Antibody substitutions against formate dehydrogenase

The target is formate dehydrogenase from Gammaproteobacteria.

Target sequence: MKVSESSVEHLVKMANQIVANVPAITPEARIENAAAHMKRFWTPVMTAKLKEHASHGAGELSPEAVRAVGLV

Starting antibody Fv, numbered sequentially along each chain: VH: QVQLQESGPGLVKPSETLSVTCTVSGGSVSSIFTMWGWIRQPPGKGLEWIGSIYGSEFADYNPSLKSRVTISVDTSKNQFSLKLSSVTAADTAVYYCARYADYNYDYDLNSSGPPISHWGQGTLVTVSS VL: DIQMTQSPSTLSASVGDSVTITCRASQSISDDLAWYQQKPGKAPKLLIYKASTLQSGVPSRFSGSGSGTEFTLTISSLQPDDFATYYCQQYDSRPFTFGQGTKLEIK

Every structure and binding effect described here is computed, not measured.

1. The first candidate makes heavy D60R in CDR-H2, where Asp60 rests against target Thr43. The short version for D60R: predicted binding is worse than for the starting design, which remains the running best. The model cannot place this antibody reliably, so its new contacts are unknown. Arginine reverses the charge and adds considerable length, and either could be unwelcome beside Thr43.

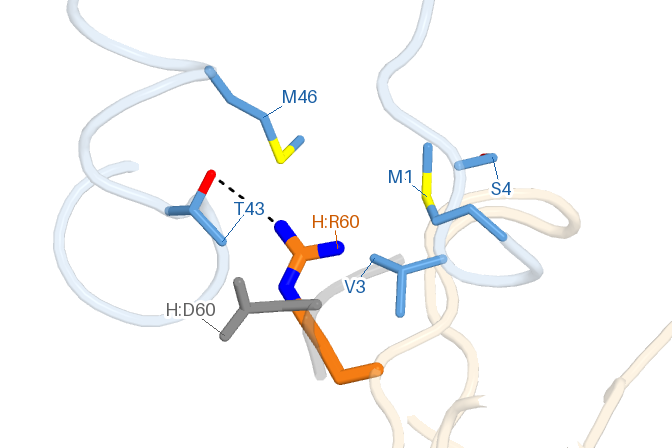
Heavy D60R, with the old side chain in gray, the new one in orange, and target residues including Thr43 and Met46 in blue. Only one of the repeated predictions is pictured each time, with dashes for its possible hydrogen bonds; the text follows the consensus of the predictions, so the two can differ.

2. This candidate pairs heavy P114D with light R94I. Heavy Pro114, in CDR-H3, lies against target Phe41, while light Arg94, in CDR-L3, only grazes target Phe41, Trp42 and Thr43. Predicted binding after the pair: greatly reduced. No dependable complex emerges. Putting a carboxylate against an aromatic ring is plausibly costly, but the two effects cannot be separated.

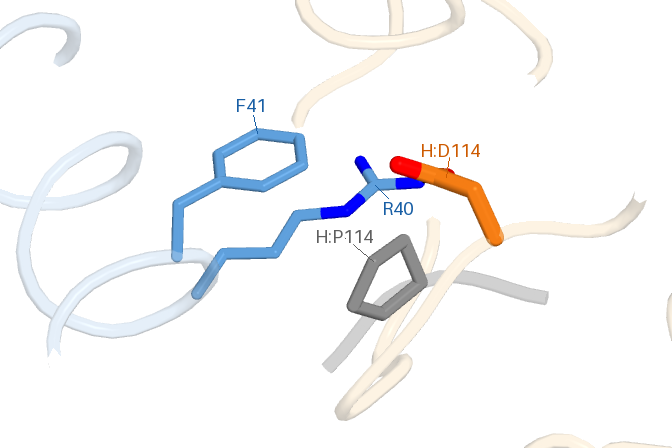
Heavy P114D beside target Arg40 and Phe41.

3. Light R94S changes only the arginine that skims target Phe41, Trp42 and Thr43. With R94S, the binder is expected to hold the target about as firmly, and the substitution is not kept. Ser94 makes no lasting contact; heavy Ile32 gains target Met14, and heavy Asp60 loses target Thr43. The arginine seems dispensable, which casts suspicion on P114D in the previous candidate, although isoleucine need not behave like serine.

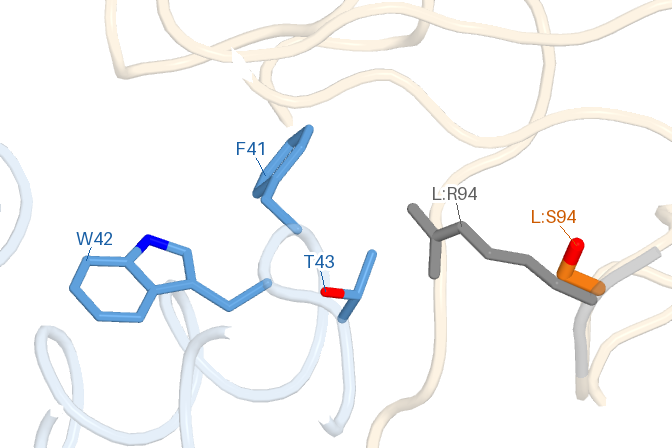
Light R94S near target Phe41, Trp42 and Thr43.

4. Heavy T34S and S56G trim residues in CDR-H1 and CDR-H2, neither of which touches the target consistently. The short version for this pair: likely no change in modelled binding, so the running best stands. The replacements also stay out of contact, though heavy Glu57 now packs against target His10. The removed atoms probably contribute little.

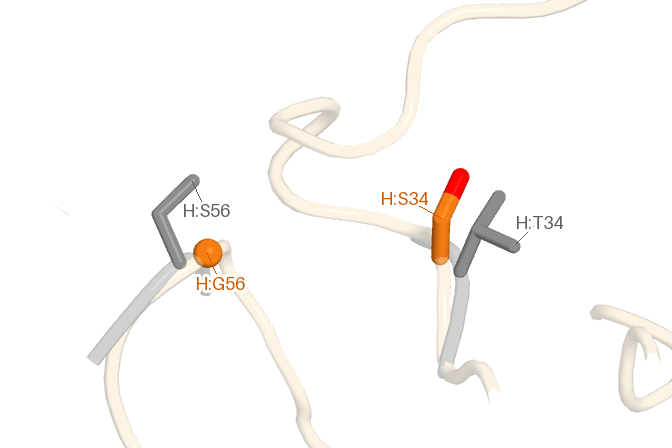
Heavy T34S and S56G, with no target residue close enough to draw.

5. Heavy Y54S alters a CDR-H2 tyrosine that sits among target Met14, Phe41, Trp42 and Met46 and hydrogen-bonds to target His37 and Trp42. Computed binding after Y54S: sharply reduced. The model finds no convincing bound arrangement. Serine keeps a hydroxyl, but it is presumably too short to reach the same partners and leaves empty the hydrophobic space the ring fills.

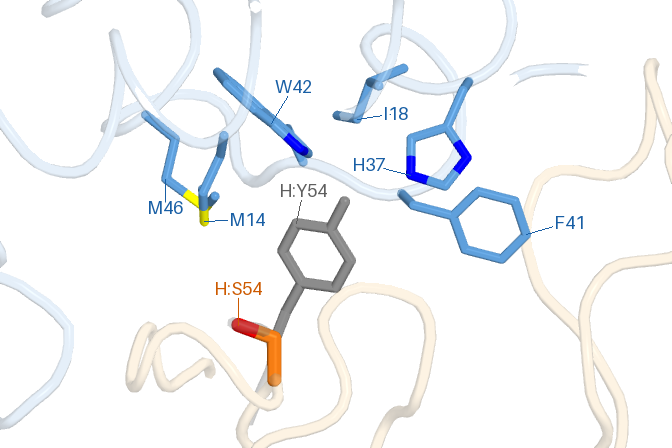
Heavy Y54S among target Met14, His37, Phe41, Trp42 and Met46.

6. Heavy L109Y replaces a CDR-H3 leucine that leans on target Ala36. With L109Y, the binder is predicted to hold on about as well as before, and leucine stays. Tyr109 still meets Ala36, while heavy Tyr107 trades target Asn33 for Arg40. The larger ring finds no additional partner, suggesting that leucine already covers what this patch offers.

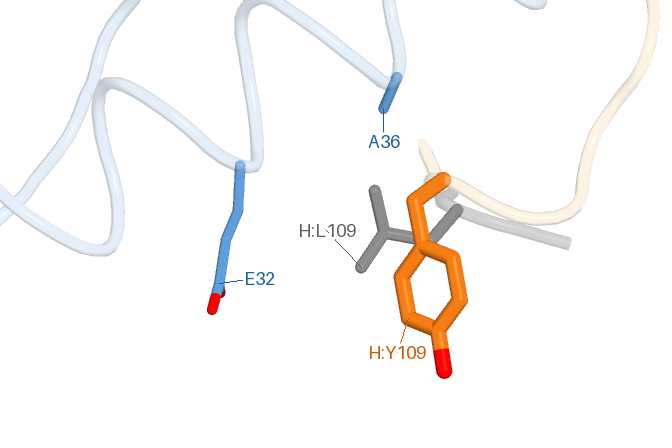
Heavy L109Y next to target Glu32 and Ala36.

7. Heavy F58L changes the CDR-H2 phenylalanine nestled against target Ser7, His10, Leu11, Met14 and Met46, all in helices. The short version for F58L: worse predicted binding. The resulting complex is too uncertain to read contacts from. Leucine is hydrophobic too, but it is smaller and lacks a flat face, so it probably covers this surface less well.

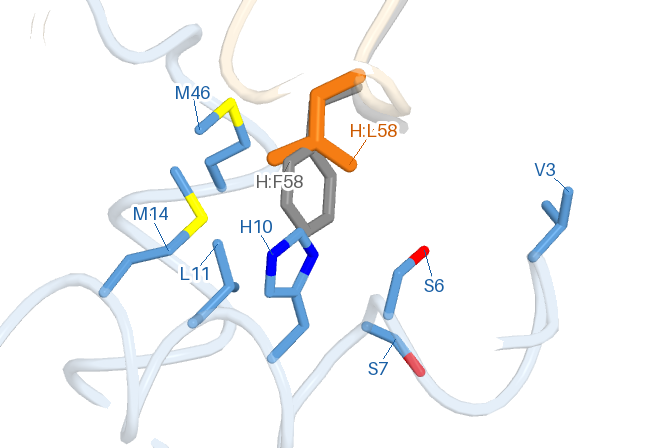
Heavy F58L with target Ser7, His10, Leu11, Met14 and Met46.

8. Heavy Y107L puts leucine in place of a CDR-H3 ring that touches target Val22 and Asn33. Modelled binding after Y107L: essentially unchanged, so tyrosine is retained. Leu107 keeps Asn33 and lets go of Val22. That contact apparently matters little, a reminder that aromatic residues at an interface do not all bear the same load.

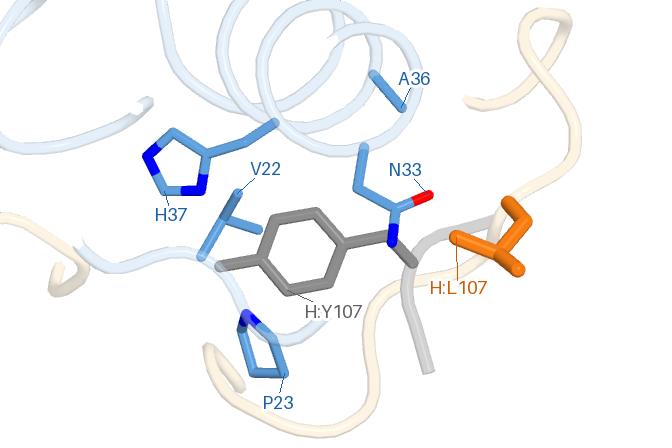
Heavy Y107L near target Val22, Pro23, Asn33, Ala36 and His37.

9. Heavy F58I returns to the phenylalanine lying on target Ser7, His10, Leu11, Met14 and Met46. With F58I, the binder is expected to hold the target less firmly. No trustworthy placement is found. Since leucine and isoleucine both fall short, the likely problem is the missing ring rather than where the side chain branches.

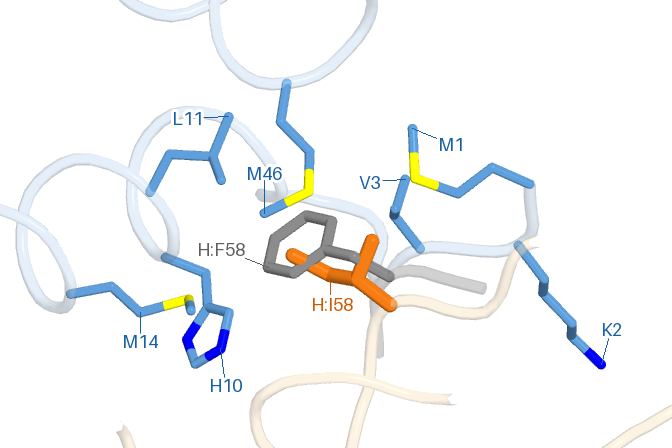
Heavy F58I with target His10, Leu11, Met14 and Met46.

10. Heavy S112N and G113S change neighbors in CDR-H3. Ser112 brushes target Lys39 and Arg40, and Gly113 just reaches Arg40. The short version for the pair: better predicted binding, and both pass into the running best. The new residues still touch only lightly. Elsewhere, heavy Ile32 gains target Met14, heavy Tyr107 gains target Ala36, and heavy Tyr54 loses its hydrogen bond to target Trp42. The loop may settle differently, but the contacts neither explain the gain clearly nor single out one substitution.

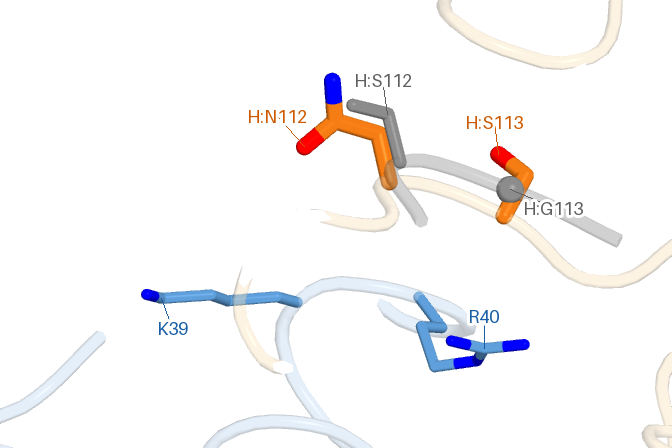
Heavy S112N and G113S beside target Lys39 and Arg40.

11. Heavy M35Q comes with heavy G55N. Met35, in CDR-H1, presses on target Phe41, and Gly55, in CDR-H2, lies just within reach of target His10 and Met14. Predicted binding after these substitutions: much reduced. There is no reliable structure to inspect. Glutamine brings a polar amide to a hydrophobic contact, and asparagine adds bulk where there may be little room; either could be responsible.

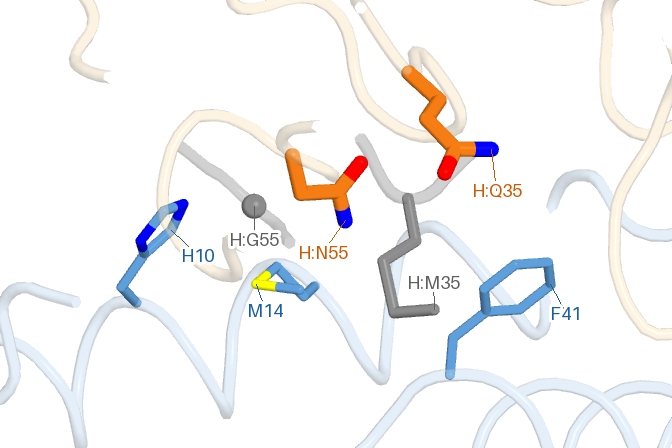
Heavy M35Q and G55N near target His10, Met14 and Phe41.

12. This candidate combines heavy I32F and S113V. Ile32, in CDR-H1, contacts target Met14, Gln17 and Ile18, with a backbone hydrogen bond to target His37, while Ser113 skims target Arg40. With both, the modelled binder holds the target far less firmly. Yet Phe32 keeps the same partners, Val113 forms a backbone-to-backbone hydrogen bond with Arg40, and heavy Tyr54 regains its bond to target Trp42. Heavy Tyr107 does lose target Asn33 and Ala36. Crowding or loop strain is possible, but the contacts alone do not account for so large a drop.

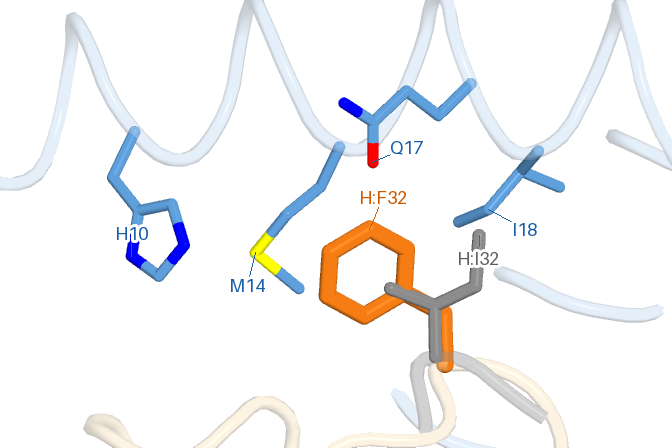
Heavy I32F against target His10, Met14, Gln17 and Ile18.

13. Heavy F33W enlarges a CDR-H1 ring that, in the running best, meets target Asn21, Val22 and His37. The short version for F33W: better computed binding, and it joins the running best. Trp33 keeps those partners and reaches target Ile18, which Phe33 touches in the starting design. Heavy Tyr54 recovers its hydrogen bond to target Trp42, while heavy Tyr107 loses target Asn33. The broader indole probably fills this site more completely.

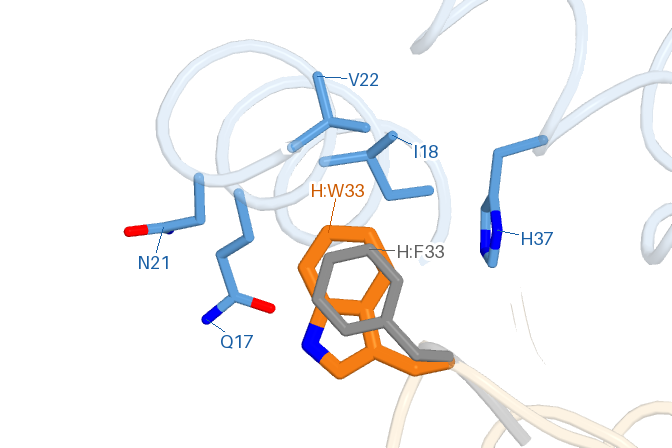
Heavy F33W among target Gln17, Ile18, Asn21, Val22 and His37.

14. Heavy F58Y adds a hydroxyl to the ring that contacts target Ser7, His10, Leu11, Met14 and Met46. Expected binding after F58Y: greatly reduced. Tyr58 hydrogen-bonds to His10 and the Ser7 backbone, and keeps its packing except on Ser7. However, heavy Glu57 loses its own bond to Ser7, and heavy Ile32 loses target Ile18. Making room for the hydroxyl may displace its neighbors, costing more than the new hydrogen bonds repay.

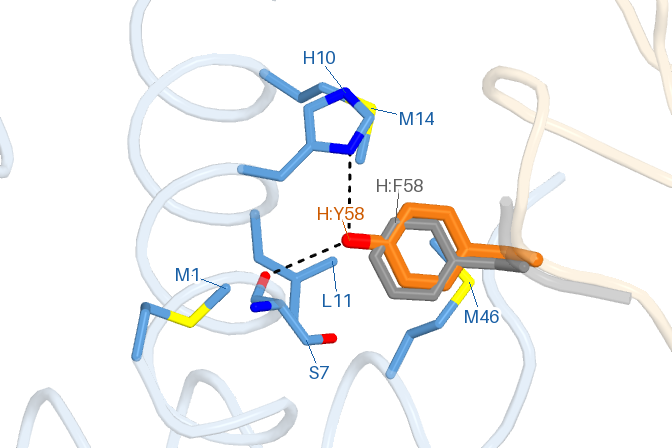
Heavy F58Y with target Ser7, His10, Leu11, Met14 and Met46.

15. Heavy N104Q and S113G lengthen one CDR-H3 side chain and restore the original glycine at another position. Asn104 has no stable target contact, and Ser113 only grazes target Arg40. With this pair, the binder is predicted to hold the target more firmly, and it becomes the running best. Gln104 now rests on target Pro23, while Gly113 stays in marginal contact with Arg40. The extra methylene plausibly supplies reach, and glycine may relax the loop, but their shares are unknown.

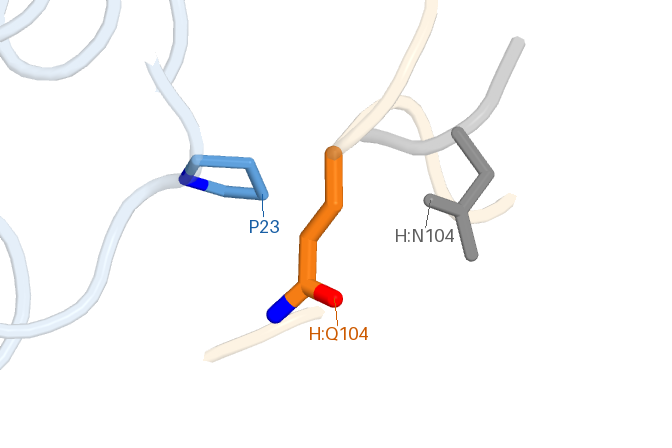
Heavy N104Q beside target Pro23.

16. Heavy Y54T is paired with heavy D106E. Tyr54 lies among target Met14, Phe41, Trp42 and Met46 and bonds to target His37 and Trp42; Asp106, in CDR-H3, hydrogen-bonds through its backbone to target Arg40. The short version for this pair: far worse predicted binding. The model settles on no credible complex. Given Y54S, losing the ring is the likelier cause, though D106E is not tested alone.

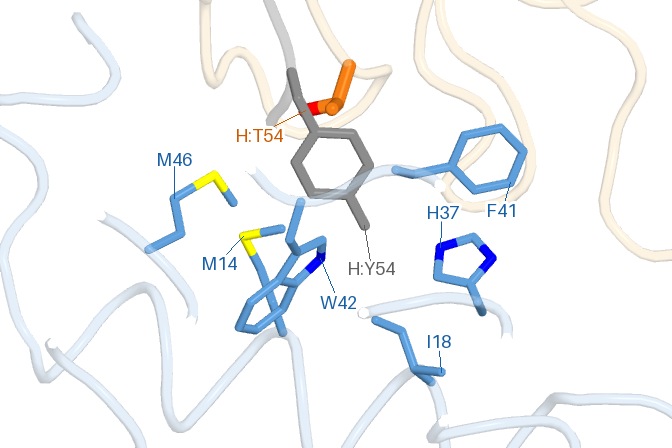
Heavy Y54T among target Met14, His37, Phe41, Trp42 and Met46.

The overall best is candidate 15, which carries heavy F33W, N104Q and S112N with an unchanged light chain. It is predicted to bind far better than the starting design, and its interface is modelled with confidence.

Final sequence: VH: QVQLQESGPGLVKPSETLSVTCTVSGGSVSSIWTMWGWIRQPPGKGLEWIGSIYGSEFADYNPSLKSRVTISVDTSKNQFSLKLSSVTAADTAVYYCARYADYQYDYDLNSNGPPISHWGQGTLVTVSS VL: DIQMTQSPSTLSASVGDSVTITCRASQSISDDLAWYQQKPGKAPKLLIYKASTLQSGVPSRFSGSGSGTEFTLTISSLQPDDFATYYCQQYDSRPFTFGQGTKLEIK

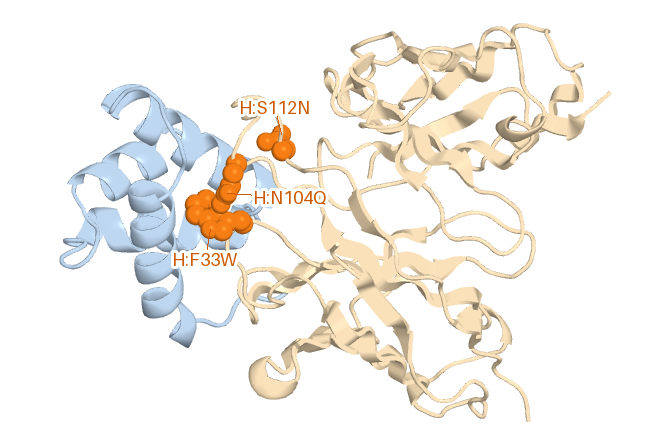
The whole final complex, with the target pale blue, the binder pale orange, and side chains that differ from the start as orange spheres.

For this target, the predictions favor an interface built on heavy-chain aromatics: Tyr54 against target Met14, Phe41, Trp42 and Met46, Phe58 along the target helix from Ser7 to Met14, and Trp33 over target Ile18, Asn21, Val22 and His37. Position 58 is particular, with phenylalanine outperforming leucine, isoleucine and tyrosine.

Around that core, they favor keeping heavy Asp60 by target Thr43. Nonpolar heavy Ile32, Met35 and Pro114 also look worth keeping, as do Gln104 by target Pro23 and Asn112 with Gly113 near target Arg40, although the evidence for these comes from paired substitutions. Heavy positions 34, 56, 107 and 109 tolerate the changes tried, and light 94 accepts serine.

The predictions argue against small polar residues at heavy 54, arginine at heavy 60 and, less certainly, polar or charged replacements facing target Phe41 or extra bulk at heavy 32, 55 and 113. Above all, they favor preserving the fit of the aromatic core, even over gaining hydrogen bonds.